The target is the HSR domain of the mouse autoimmune regulator, a protein involved in immune self-tolerance. The site spans several helices and nearby loops, mixing hydrophobic and charged side chains.

Target sequence: MAGGDGMLRRLLRLHRTEIAVAIDSAFPLLHALADHDVVPEDKFQETLRLKEKEGCPQAFHALLSWLLTRDSGAILDFWRILFKDYNLERYSRLHSILDGFPKDVD

Starting nanobody, numbered sequentially along its chain: EVQLVESGGGLVKPGGSLRLSCAASGFTFSRAWNFWFRQAPGKEREFVSAIYTNGSTFYADSVKGRFTISRDNAKNSLYLQMNSLRAEDTAVYYCVTLLVRRGRLEEYWGQGTLVTVSS

Here is the predicted structure of the unmutated complex.
């Protein structure tokens, strides 16, 4: 049963392909997700194998599809890690996705 | 400086009620996405409820119909009304906020408030 966080899961589903296309290298995003226990070791290795076989965008599309079945805490952690400075620097196309989040503006 | 301070936790018998509060400073709740999460001893963090900038609310299936999230913009405060409490609701409850500041997604957590449901 999907978690009840609604908006975070909906945003991931909405942007799944856009995120995957932005990820042209597994490092550092995949390794960061593994470091924070968002992605377990078997899924980490599966994603690396799929990257070699199909390419990075396809591997990450599969990973994000799997993540959509995870609990709300995992999805929250995913968004936090995705937008860490080093990921935003490495994958500059992610900035447009950040626009969908609430801003502290007057 | 952003601060979130939860209060209202305590010991309550099964079937009882509690109202949790979270006072925010350093930002305006109505401009952010606000959540209640909980963590029971030895368990992972669990989503409880959310209220979004447009006022829409979402609940975990396990609390739907028993818990109500609300926001008082004048007091810059978030609330969780918990009714028909069960032993399984025992946890530390956290106020959580997501907000973009200076081009970054900021995630703020309060210190938590303990709710114990026991006979």
């Amino acid at each position: 049963m999907a978690g009840g966080d609604g908006m975070l899961r909906r945003l991931l589903r909405l942007h799944r392909t856009e995120i995957a296309v932005a990820i042209d290298s597994a490092f550092p995003l995949l390794h960061a997700l593994a470091d924070h226990d968002v992605v377990p070791e078997d899924k980490f290795q599966e994603t690396l194998r799929l990257k070699e076989k199909e390419g990075c965008p396809q591997a990450f599309h599969a990973l994000l599809s799997w993540l959509l079945t995870r609990d709300s805490g995992a999805i929250l952690d995913f968004w936090r890690i995705l937008f860490k400075d080093y990921n935003l620097e490495r994958y500059s196309r992610l900035h447009s996705i950040l626009d969908g989040f609430p801003k502290d503006v007057d | 400086e952003v601060q979130l301070v939860e209060s209202g936790g305590g010991l309550v018998k099964p079937g009882g009620s509690l109202r949790l509060s979270c006072a925010a400073s350093g930002f305006t709740f109505s401009r952010a996405w606000n959540f209640w999460f909980r963590q029971a001893p030895g368990k992972e963090r669990e989503f409880v409820s959310a209220i979004y900038t447009n006022g829409s609310t979402f609940y975990a299936d396990s609390v739907k119909g028993r818990f109500t999230i609300s926001r008082d913009n004048a007091k810059n405060s978030l609330y969780l009304q918990m009714n028909s409490l069960r032993a399984e609701d025992t946890a530390v409850y956290y106020c959580v906020t997501l907000l973009v500041r200076r081009g970054r997604l900021e995630e703020y957590w309060g210190q938590g408030t303990l709710v114990t449901v026991s006979s």

All structures here are predictions, and every outcome is computed from them rather than measured.

In the binder's CDR1, Arg31 forms a salt bridge with target Asp106 and a hydrogen bond to target Val105, while Ala32 grazes target Pro102. What does Arg31→Asn + Ala32→Gly do?

Predicted affinity increases, and this candidate becomes the incumbent, the design that subsequent mutations build on. Asn31 hydrogen-bonds to target Asp104, and Gly32 remains peripheral. Glycine may let the loop settle, but the two effects cannot be separated.

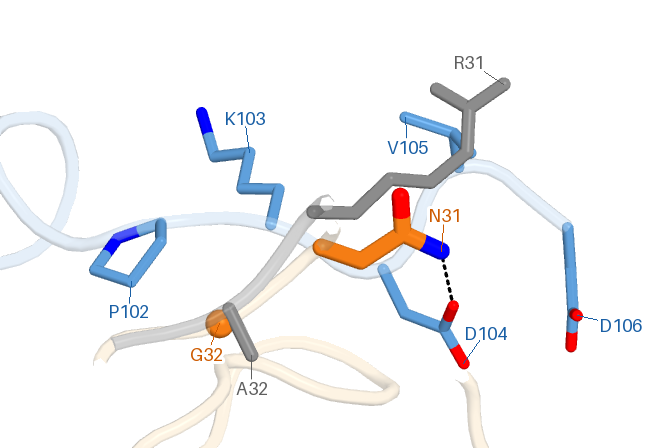
Arg31→Asn + Ala32→Gly, with old side chains gray, new ones orange, and target Pro102 through Asp106 blue. Only one of the repeated predictions is pictured each time, with dashes for its possible hydrogen bonds; some don't hold up in repeat predictions, and the text doesn't count them.

In CDR3, Leu99 rests against target Asp104, while Glu107 touches target Leu76 and pairs with Arg80, close to the target's like-charged Asp77. How does Leu99→Met + Glu107→Asp fare?

Predicted affinity holds steady, so the incumbent stays. Met99 still meets target Asp104 and Asp107 keeps the salt bridge, suggesting that similar chemistry does similar work.

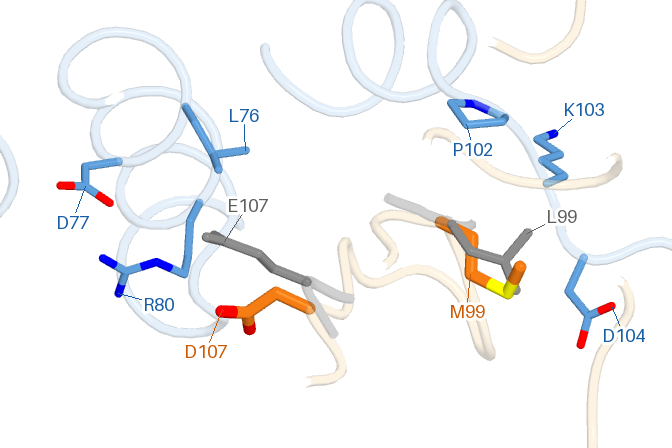
Leu99→Met + Glu107→Asp near target Leu76, Arg80 and Asp104.

What follows from Asn31→Asp + Glu107→Leu, which alters the binder's partners for target Asp104 and Arg80?

The candidate is far less likely to bind, by the model, and cannot be placed reliably. Putting an acid near target Asp104 or removing the counter-charge for Arg80 could contribute.

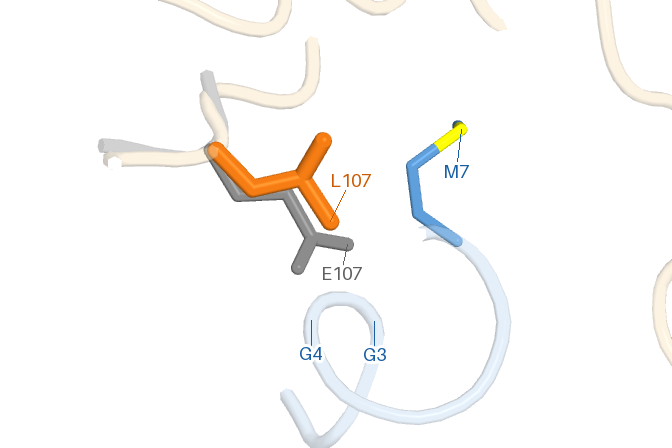
Glu107→Leu, with the old binder overlaid on the new pose, near target Gly3, Gly4 and Met7.

Binder Leu105 nestles among target Trp79, Phe83 and Phe101, and Glu107 lies against target Leu76 and Arg80. What is the effect of Leu105→Trp + Glu107→Tyr?

The pair is predicted to be very harmful. No dependable arrangement emerges, though two large rings may crowd this surface.

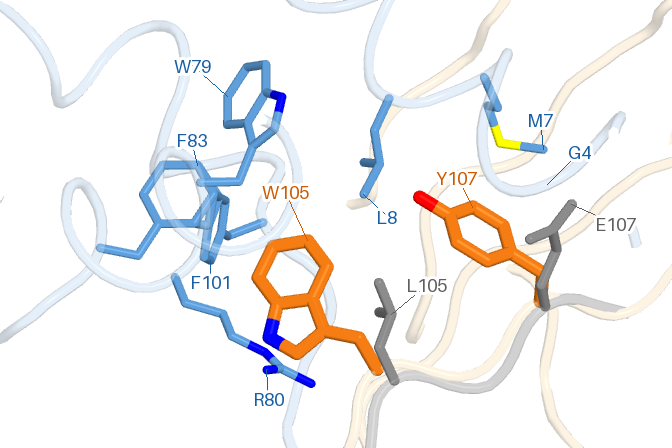
Leu105→Trp + Glu107→Tyr, with the old binder overlaid on the new pose, and target Met7, Trp79, Arg80 and Phe83.

Binder Arg104 forms a salt bridge with target Asp85, as Glu107 does with target Arg80. Where does Arg104→Thr + Glu107→Asp lead?

Predicted affinity increases greatly, making this the incumbent. Thr104 touches target Asp85 without a charge pair, Asp107 retains the glutamate's contacts, and binder Arg45 gains a hydrogen bond to the backbone of target Gly73. Shorter side chains may seat CDR3 better. The earlier neutral candidate containing Asp107 points toward threonine, but neither mutation is tested alone.

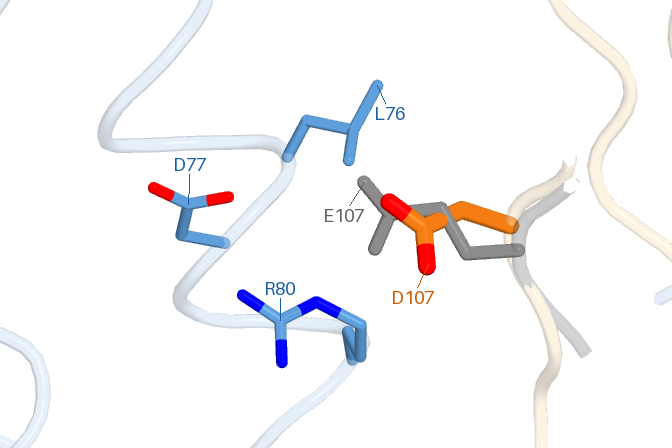
Glu107→Asp beside target Leu76, Asp77 and Arg80.

In CDR2, Phe58 lies over target Asp5 and Gly6. Does Phe58→Tyr change anything?

It is predicted to be harmless but offers no gain, and is not kept. Tyr58 retains only the contact with target Gly6, its hydroxyl apparently adding little.

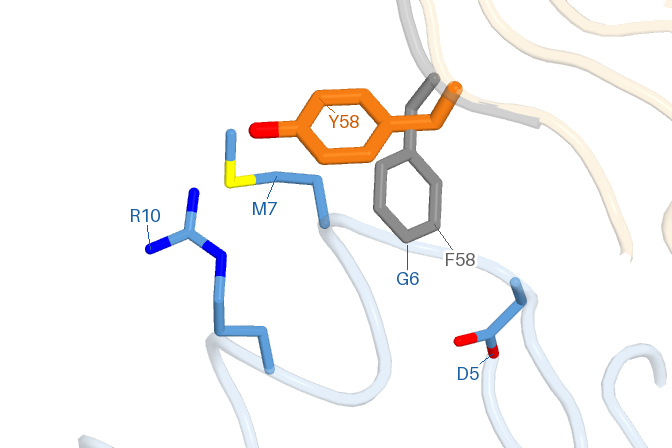
Phe58→Tyr near target Asp5, Gly6, Met7 and Arg10.

Binder Val100 contacts target Leu98 and Phe101 and makes backbone hydrogen bonds with target Pro102 and Asp104. Binder Gly103 skims target Leu88 and Leu98. What about Val100→Glu + Gly103→Phe?

A much weaker binder is expected, and its position on the target is uncertain. Burying a charge against hydrophobic residues is a plausible cause, as is replacing a flexible glycine with a bulky ring.

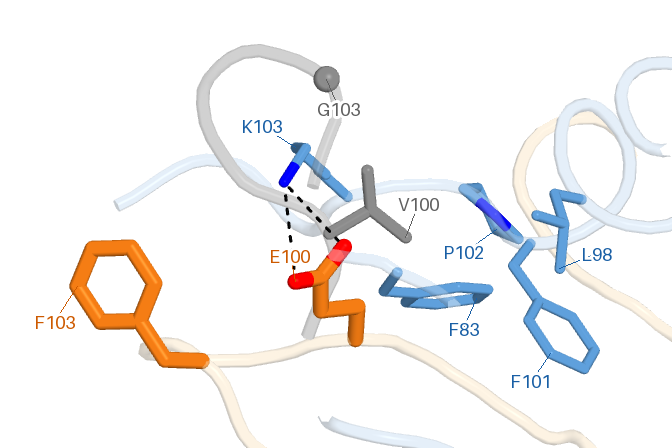
Val100→Glu + Gly103→Phe with target Phe83, Leu98, Phe101 and Pro102.

Binder Gly32 only brushes target Pro102. How does Gly32→Val compare with the incumbent?

Predicted affinity decreases sharply. Val32 makes little contact itself, while binder Phe37 and Asp107 lose target Leu76, and binder Thr104 loses target Asp85. The local contacts do not explain this, though branching next to the backbone might distort CDR1.

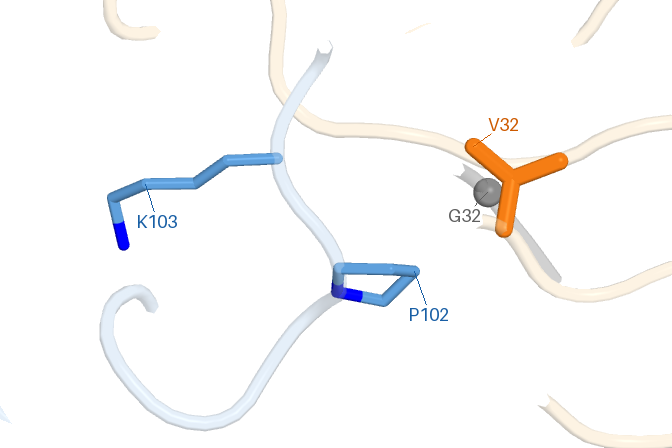
Gly32→Val beside target Pro102 and Lys103.

Binder Leu99 and Thr104 touch target Asp104 and Asp85, respectively. What happens with Leu99→Val + Thr104→Arg?

This candidate is expected to be a weaker binder. Both contacts persist, but arginine does not recover its salt bridge, and binder Asp107 loses its packing against target Leu76 and Arg80. CDR3 may sit less snugly, through either mutation.

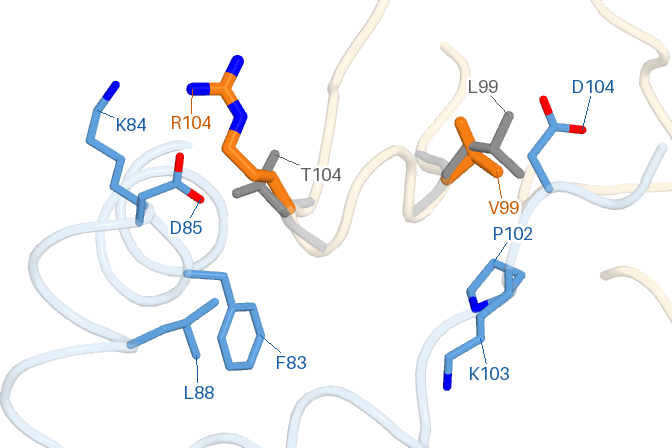
Leu99→Val + Thr104→Arg near target Asp85, Leu88 and Asp104.

In the incumbent, Asn31 now only skirts target Pro102 through Val105, while Asp107 pairs with target Arg80. What does Asn31→Arg + Asp107→Thr bring?

By the model, binding is about as likely as before, and the incumbent stands. Arg31 forms salt bridges with target Asp104 and Asp106, while Thr107 touches target Leu76 and Arg80 without a charge pair. Gain and loss may cancel, or both may matter little.

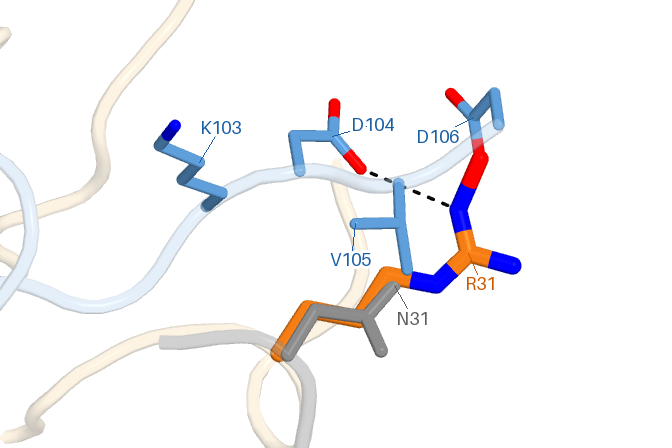
Asn31→Arg beside target Lys103 through Asp106.

Binder Phe58 still covers target Asp5 and Gly6. How does Phe58→Asp turn out?

The mutation is predicted to be helpful and joins the incumbent. Asp58 keeps contact with target Gly6 and adds a salt bridge to target Arg10. A small polar residue probably suits this charged edge better than a ring.

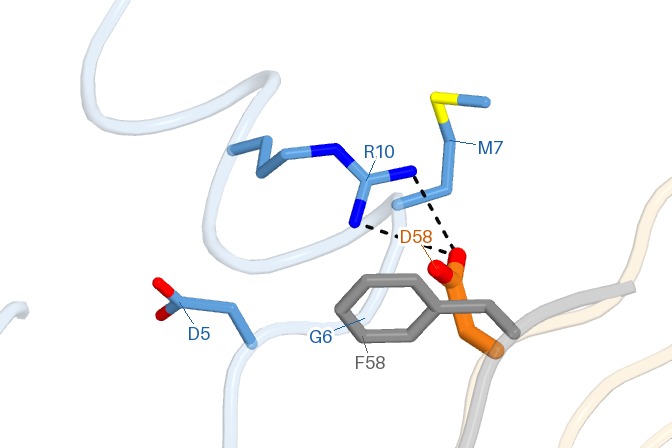
Phe58→Asp with target Asp5, Gly6, Met7 and Arg10.

Binder Arg101 leans on target Asp104 and pairs with its charge. What comes of Arg101→Lys?

Predicted affinity is essentially unchanged, so arginine stays. Lys101 loses the packing but preserves the salt bridge, suggesting that the packing contributes little.

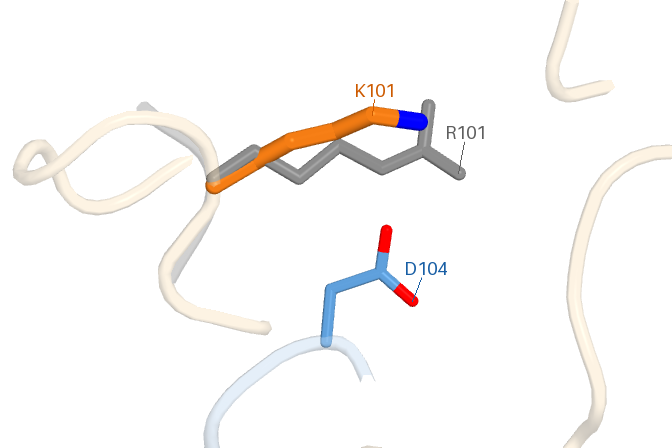
Arg101→Lys beside target Asp104.

Binder Asp58 meets target Gly6 and Arg10, and binder Leu99 meets target Asp104. What is expected of Asp58→Ser + Leu99→Met?

The pair is predicted to be harmless, without displacing the incumbent. Ser58 loses the salt bridge, Met99 keeps its contact, and binder Thr28 and Asn31 gain hydrogen bonds to target Asp106. These may compensate, or being small and polar may suffice at position 58.

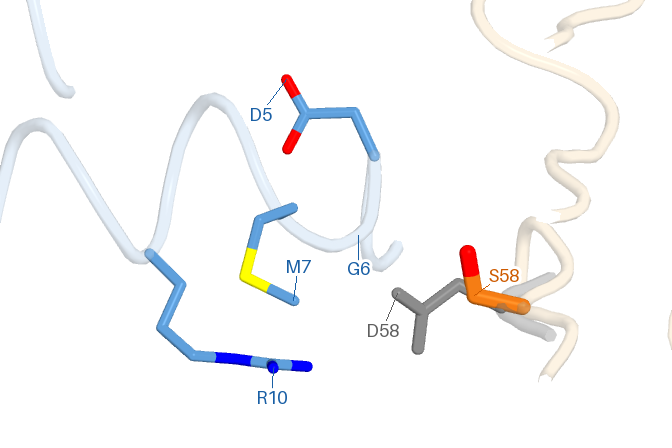
Asp58→Ser near target Gly6 and Arg10.

With binder Gly32 scarcely reaching target Pro102 and binder Arg101 paired with target Asp104, how does Gly32→Leu + Arg101→His fare?

A binder of similar strength is expected, and neither mutation is kept. Leu32 lies against target Pro102, Lys103 and Asp104, whereas His101 has no stable partner. New packing may offset the lost salt bridge. Since leucine fits here, size alone is unlikely to explain the valine result.

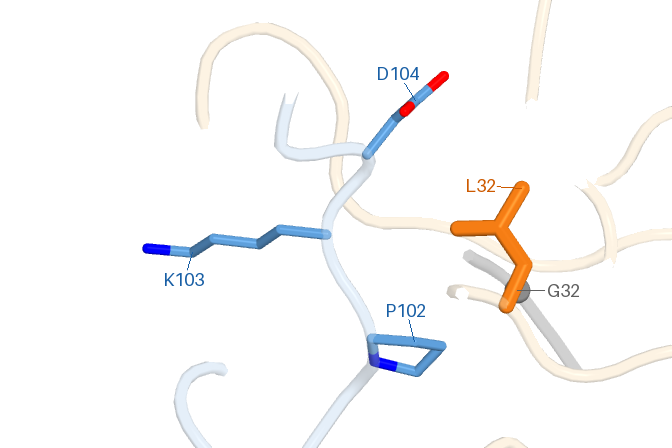
Gly32→Leu beside target Pro102, Lys103 and Asp104.

In CDR2, Tyr52 presses against target Met7 and hydrogen-bonds to its backbone. What does Tyr52→Leu do?

Predicted affinity stays level, leaving the incumbent in place. Leu52 still touches target Met7, and binder Asp58 takes over the hydrogen bond, which may make the hydroxyl dispensable.

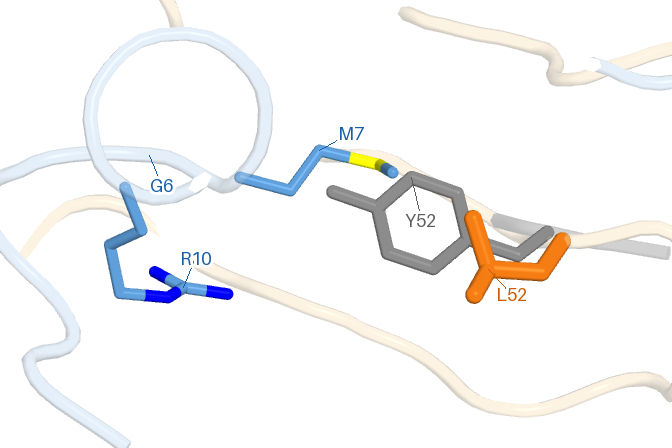
Tyr52→Leu near target Gly6, Met7 and Arg10.

The best design carries Arg31→Asn + Ala32→Gly + Phe58→Asp + Arg104→Thr + Glu107→Asp. Its interface is confidently modelled, and it is expected to be a far stronger binder than the starting nanobody.

Final sequence: EVQLVESGGGLVKPGGSLRLSCAASGFTFSNGWNFWFRQAPGKEREFVSAIYTNGSTDYADSVKGRFTISRDNAKNSLYLQMNSLRAEDTAVYYCVTLLVRRGTLEDYWGQGTLVTVSS

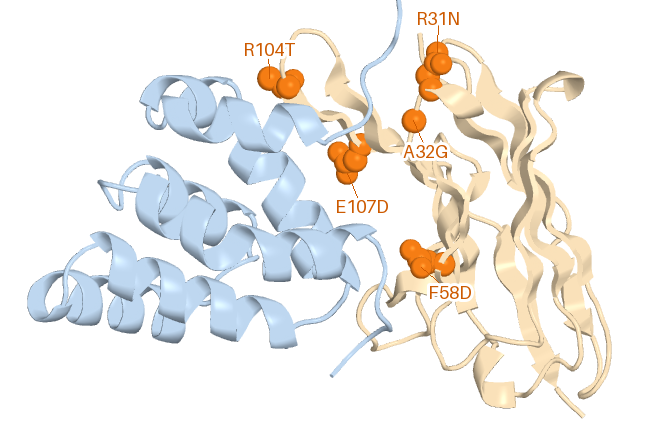
The final complex, with the target pale blue, the binder pale orange and the mutated side chains as orange spheres.

For this target, the predictions favor a hydrophobic center. Binder Trp33 covers target Met7, Leu8, Leu11 and Phe101; binder Val100 lies along target Phe101 through Asp104; and binder Leu105 meets target Trp79, Phe83 and Phe101. The binder's Phe37, Leu98 and Trp109 surround target Leu76, while either tyrosine or leucine at binder position 52 can cover target Met7.

Around that center, they favor compact polar side chains on the binder: aspartate or perhaps serine at 58 near target Arg10, threonine at 104 beside target Asp85, and aspartate or perhaps threonine at 107 against target Arg80. Asparagine at 31 with glycine at 32 suits CDR1, and extra salt bridges do not reliably raise predicted affinity. The clearest thing to avoid in the binder is valine at 32. The predictions also disfavor Asp31 with Leu107, Trp105 with Tyr107, Glu100 with Phe103 and, less severely, Val99 with Arg104, each judged only as a pair.